Engineer: The surface this nanobody covers is mostly helical, with a short stretch of strand and loop, on a DUF2218 domain-containing protein from Roseobacter.

The target is: MDMSKLTGTFATPFAAKYMTQLCKHWAHKGAAEWTDTAGSVTLPFGHLSFQATEDRLMATVTLAEGSDATTAKEVMDSHLQRFAFREGFEQMQWADTG

The starting nanobody is: QWQLVESGGGLVQAGGSLRLSCTASGFTVSDLEMGWYRQTAGNEREWVAAIYFRGPTMYADSVKGRFTISRDNAKNTVYLQMNSLKPEDTAVYYCAAEDLGTGGDYDTSYYWGQGTPVTVSS

The two are predicted to dock like this:
């Protein structure tokens, strides 16, 4: 009944840029749409919803049935580690909401 | 120069198995996101599987449970084990290397092999 959700945040003045990089990258593997402030990507492990403000990137992951939350976090963090390398990014601040 | 060479394609009957190989030269496969794509005549290239540089794997729904992507870092080679093959799996299979860009400011760059054809007969 209830789908698991994960929420991650990353404080950065470059949120919109990283969101766009993530959406462009995953557009080859699933449906992706984005604007200057919001994005979404549908992937086999779940649906990703992004919000970018002047000072942070927020990601909401709604896991597909049977998908592993730890794997989803690792995929997100490892991609941001590459795109946000110059800021020394290691991981988002993750919170499980259900 | 960066090269990807696929091998292992061929003709197989439905229900059979094949293992595709993709050997890289000029770069280390564990540094990049590696993947398999496939293409039938007149259609766009379809994503099949990915192995991320930290090890997680991801599969298109059409192949999940039947195909397995793996990586052998000592041989600088990525594999696609294809089991329970169906006629709709017939395609040219391409290995891809996906460079997310060191330094953080660049979009993903894609590098492709020449492809290996797979035919699954009924």

Analyst: Every structure and binding effect here is a computed estimate, plausible but unmeasured. A candidate replaces the working design only when it is predicted to be better.

Engineer: In the binder's CDR3, Y110 hydrogen-bonds to the target's H25 backbone and rests on H28. Should I expect Y110S to leave binding intact, or change it?

Analyst: The prediction is a change for the worse. No reliable pose emerges; serine may be too small to replace the ring against H28.

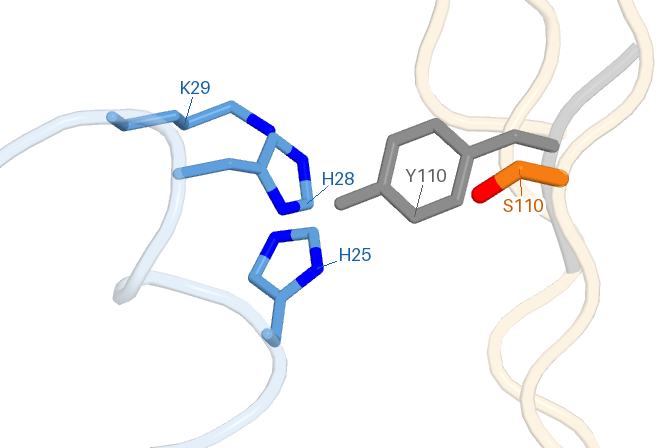
Y110S near target H25, H28 and K29, with the old side chain gray, the new one orange and target residues blue. Each close-up shows one of several predicted models, with close polar atoms joined by dashes; only those that persist from model to model count as bonds in the text.

Engineer: D105 in CDR3 forms salt bridges with target K17 and R86. Does D105N bring stronger binding?

Analyst: Yes, stronger binding is predicted, and it joins the working design. The neutral asparagine only grazes target K17 and Q21, and binder Y110 loses its hydrogen bond, so the contacts don't explain the gain.

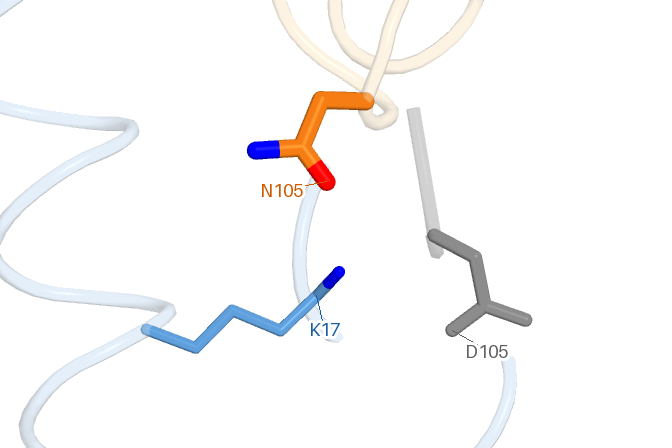
D105N beside target K17, with the old binder overlaid on the new pose.

Engineer: Neighboring Y106 now lies against target K17 and R86, its backbone hydrogen-bonded to Q21. Would you expect Y106L to help engagement?

Analyst: No, it should hinder it greatly. There is no dependable pose; a flat aromatic ring may suit those long cationic side chains better.

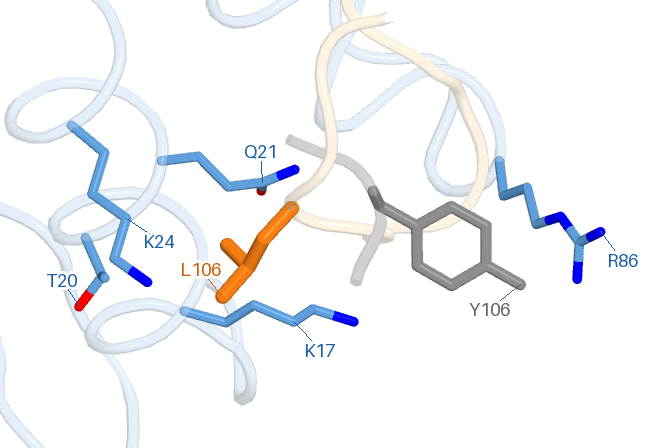
Y106L among target K17, Q21, K24 and R86.

Engineer: T108 in CDR3 hydrogen-bonds to target H25. True or false: T108H makes a weaker binder.

Analyst: True, it is predicted to be much weaker. The nanobody cannot be placed with confidence, perhaps because an imidazole ring crowds H25.

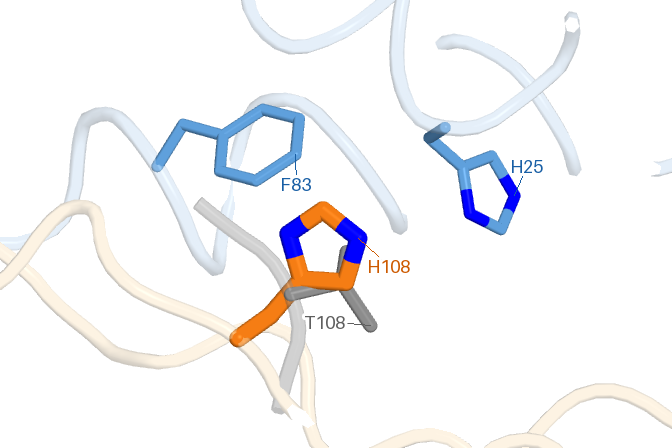
T108H near target H25 and F83.

Engineer: R54 in CDR2 touches target E74 and S78 and hydrogen-bonds to Q81, while binder Y106 and T108 sit as before. Should I expect R54S/Y106L/T108E to change binding?

Analyst: Expect a change for the worse. S54 just brushes E74 and S78, L106 meets target K17 and Q21, and E108 keeps a hydrogen bond to H25. The loss is milder than with Y106L alone, so one or both companions may compensate.

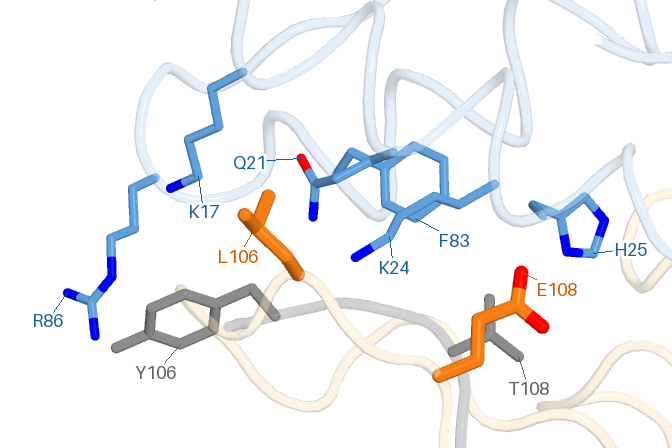
Y106L and T108E with target K17, Q21, H25 and R86.

Engineer: F53 in CDR2 leans on target S78 and R82. Does F53W bind more strongly than the working design?

Analyst: No, modelled binding weakens. The larger ring also reaches target H79, but E33 in the binder's CDR1 loses its hydrogen bond to that histidine, possibly a poor trade.

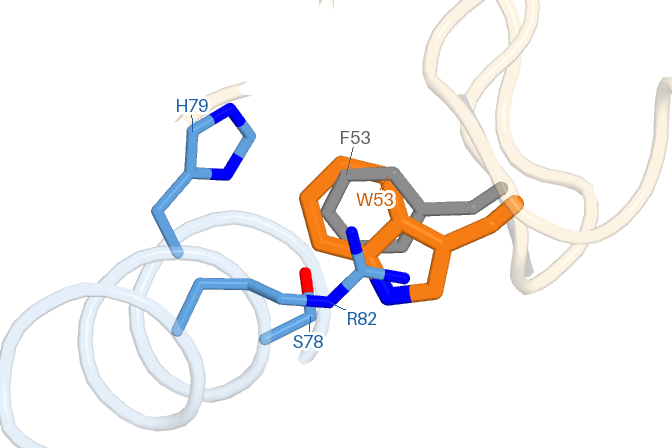
F53W beside target S78, H79 and R82.

Engineer: In CDR2, Y52 hydrogen-bonds to target W26 and touches V75 and H79. Binder R54 meets E74, S78 and Q81, and P56 meets T71 and V75. Would you expect Y52F/R54S/P56I to help?

Analyst: Yes, it should help, and all three carry forward. F52 keeps V75 and H79 without the hydrogen bond, S54 makes no lasting contact, and I56 lies against T71 and E74. A more hydrophobic face may suit this helix, though no single substitution can be credited.

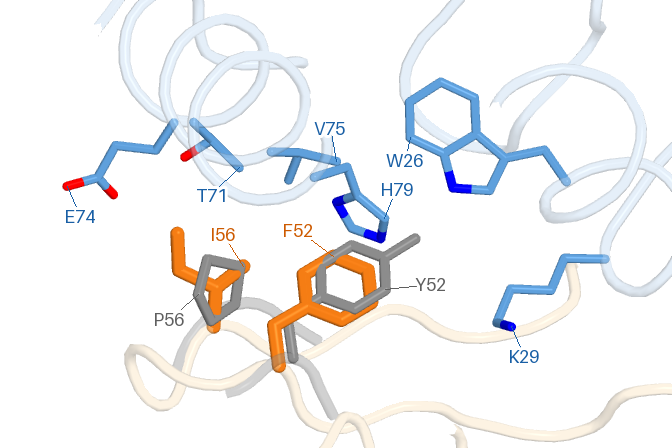
Y52F and P56I with target W26, T71, E74, V75 and H79.

Engineer: M58 in CDR2 nestles against the target's loop residues P44 and F45. True or false: M58N weakens binding.

Analyst: True, and the predicted loss is large, with no trustworthy pose. A short polar amide probably matches this greasy patch poorly.

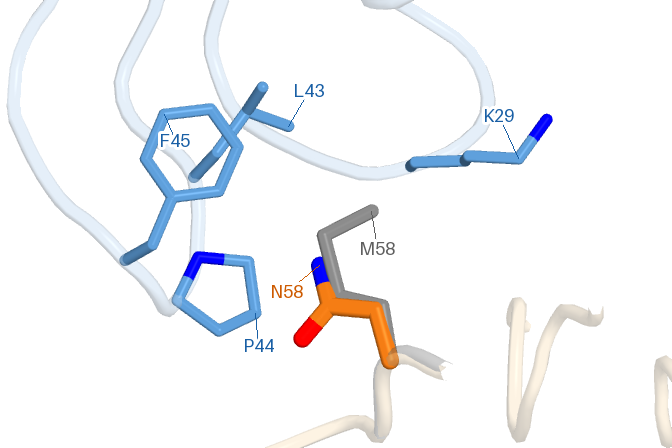
M58N overlaid on the earlier pose, near target L43, P44 and F45.

Engineer: Binder F53 still touches target S78 and R82. Does F53W strengthen binding in the present working design?

Analyst: Yes, much stronger binding is predicted, and it is kept. W53 again adds H79, but now binder E33 keeps its bond. Binder F52 and M58 also gain contact with target W26, and the G104 backbone bonds to target Q21. The three CDR2 substitutions apparently let the larger ring fit.

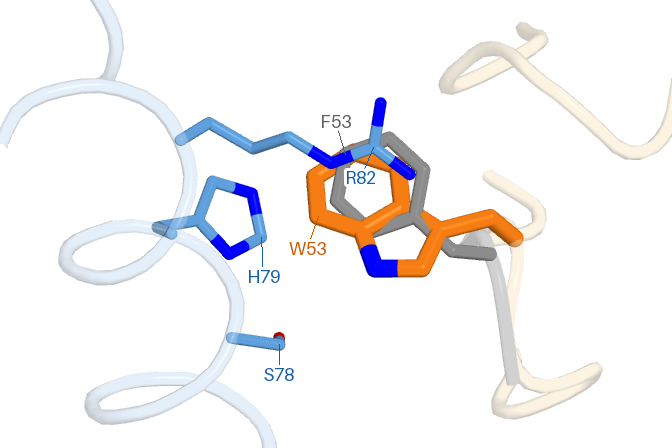
F53W with target S78, H79 and R82.

Engineer: With that tryptophan on target S78, H79 and R82, should I expect W53K to leave binding intact?

Analyst: No, expect it to worsen. Lysine finds no stable partner, and those new W26 and Q21 contacts vanish, although binder D99 and L100 gain bonds to R82. A positive charge is probably unwelcome beside that arginine.

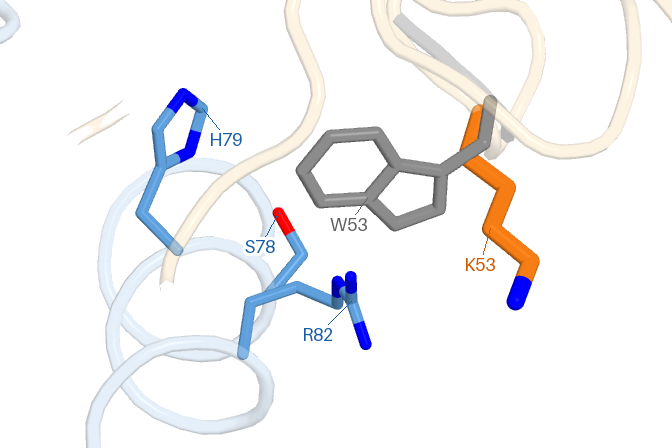
W53K near target S78, H79 and R82.

Engineer: Binder M58 now touches target W26, P44 and F45. Does M58Y bring stronger binding?

Analyst: No, predicted binding weakens sharply. Tyrosine reaches target L43, P44 and F45, but neither it nor binder F52 touches W26. Flexible methionine may fit where a rigid ring cannot.

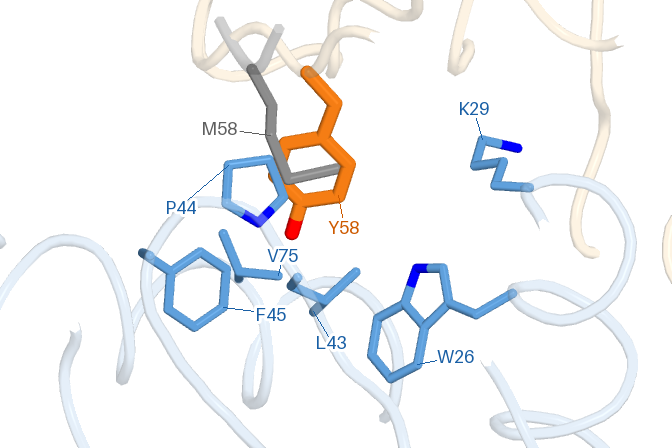
M58Y among target W26, L43, P44 and F45.

Engineer: L100 in CDR3 sits among target H25, H79, R82 and F83. Binder F52 touches W26, V75 and H79, and Y110 touches H28. Would you expect F52Y/L100P/Y110I to help?

Analyst: No, it should hinder engagement severely, and no convincing pose remains. Proline might distort CDR3, but the three effects cannot be separated.

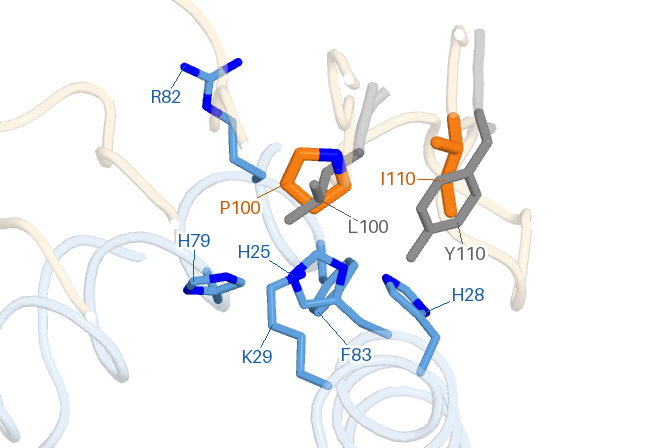
L100P and Y110I with target H25, H28, H79 and F83.

Engineer: G103 in CDR3 skims target R82, F83, F85 and R86, with binder L100 and Y110 placed as before. True or false: L100D/G103D/Y110W makes a weaker binder.

Analyst: True, far weaker by prediction. D100 hydrogen-bonds to target H25 but loses H79 and R82, D103 pairs with R86, and W110 stays on H28. CDR2 also loses contacts with target W26 and V75. Burying a charge in leucine's place is one plausible cause.

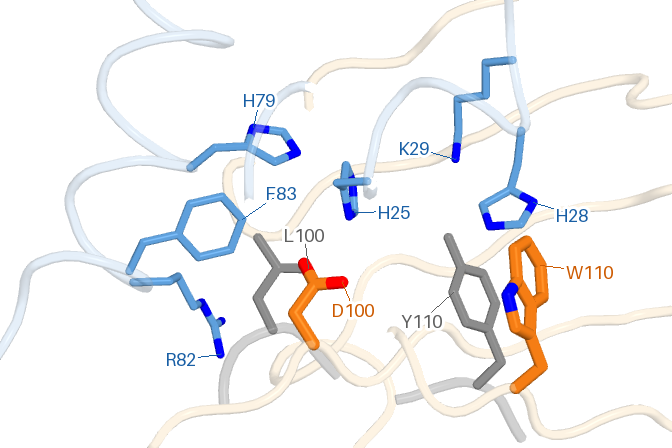
L100D and Y110W with target H25, H28, H79 and F83.

Engineer: Binder T108 both hydrogen-bonds to target H25 and presses against it. Should I expect T108S to leave binding intact, or change it?

Analyst: Expect a large change for the worse. Serine hardly reaches H25, and binder L100 loses it too, though E98 picks it up. Threonine's methyl group may help organize the packing around this histidine.

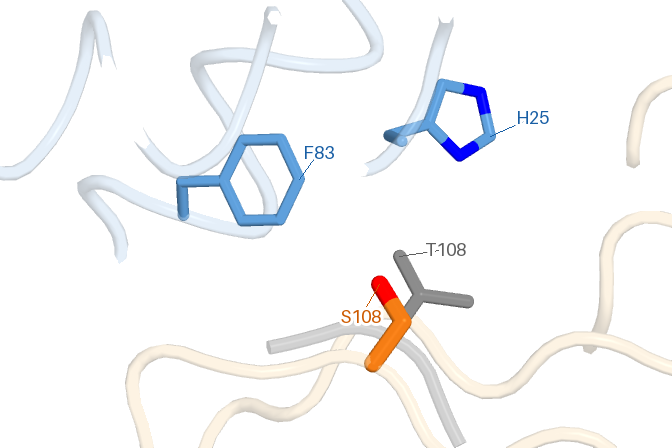
T108S beside target H25 and F83.

Engineer: Binder G103 only skirts target R86 and its neighbors. Does G103D alone bring stronger binding?

Analyst: No, computed binding roughly matches the working design, so glycine stays. Aspartate forms a salt bridge with R86, perhaps offset by the cost of shedding water. The earlier triple's loss therefore probably involves L100D, Y110W or both.

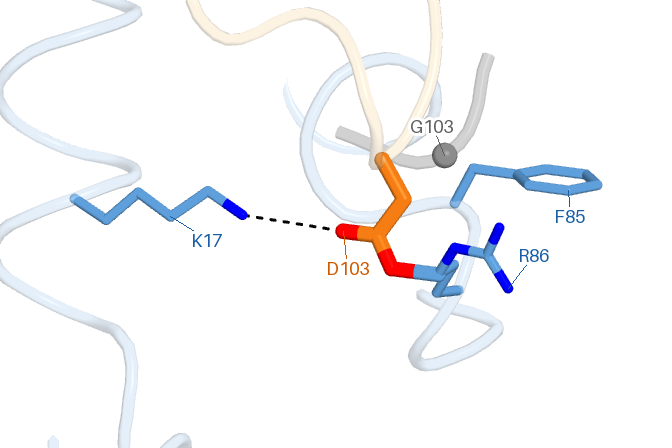
G103D near target K17, F85 and R86.

Engineer: E98 in CDR3 forms a salt bridge with target K29. Would you expect E98W to help engagement?

Analyst: No, it should hinder it badly. Tryptophan lies against target H25 and H28, but the bridge is gone, as are CDR3 hydrogen bonds to target K17 and Q21. Lost charge and added bulk may both matter.

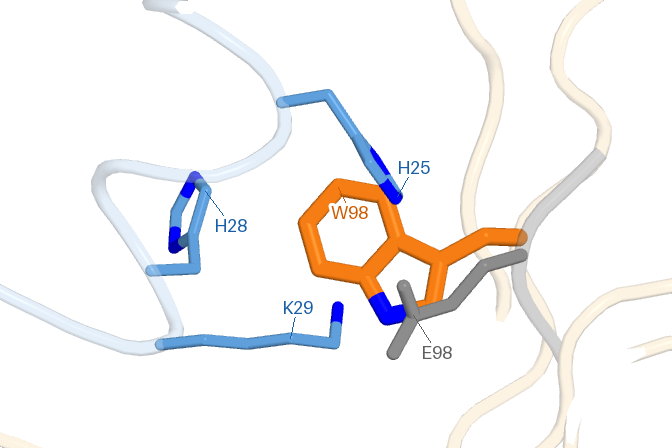
E98W with target H25, H28 and K29.

Engineer: Which design comes out best overall?

Analyst: The one carrying Y52F/F53W/R54S/P56I/D105N, predicted to bind far better than the start, with a confidently modelled interface.

Its sequence is: QWQLVESGGGLVQAGGSLRLSCTASGFTVSDLEMGWYRQTAGNEREWVAAIFWSGITMYADSVKGRFTISRDNAKNTVYLQMNSLKPEDTAVYYCAAEDLGTGGNYDTSYYWGQGTPVTVSS

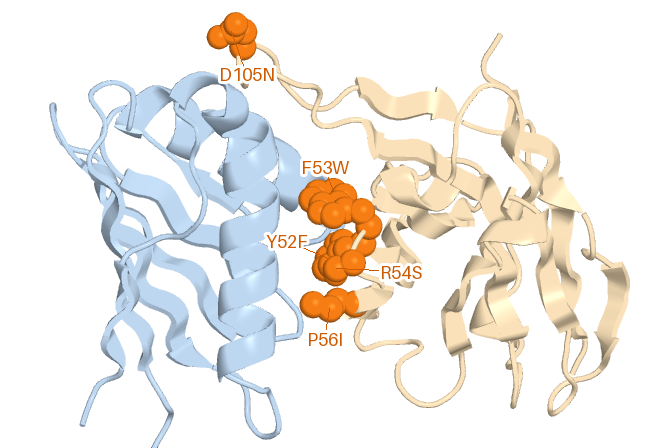
The whole complex, with the target pale blue, the binder pale orange and side chains that differ from the start as orange spheres.

Engineer: What does this target want from a binder?

Analyst: The predictions favor a hydrophobic CDR2 face: F52 and I56 around target V75, flexible M58 against W26, P44 and F45, and W53 over S78, H79 and R82. That tryptophan helps only after its CDR2 neighbors change, so a rejected substitution can deserve another try.

In CDR3 they favor nonpolar L100 and branched T108 around target H25, acidic E98 opposite K29, tyrosines at 106 and 110, and asparagine over aspartate at 105.

They argue against lysine at binder position 53, an amide or aromatic ring at 58, serine or histidine at 108 and, less certainly, charge or proline at 100. Nor should salt bridges be pursued for their own sake: those to target K17 and R86 bring no predicted benefit.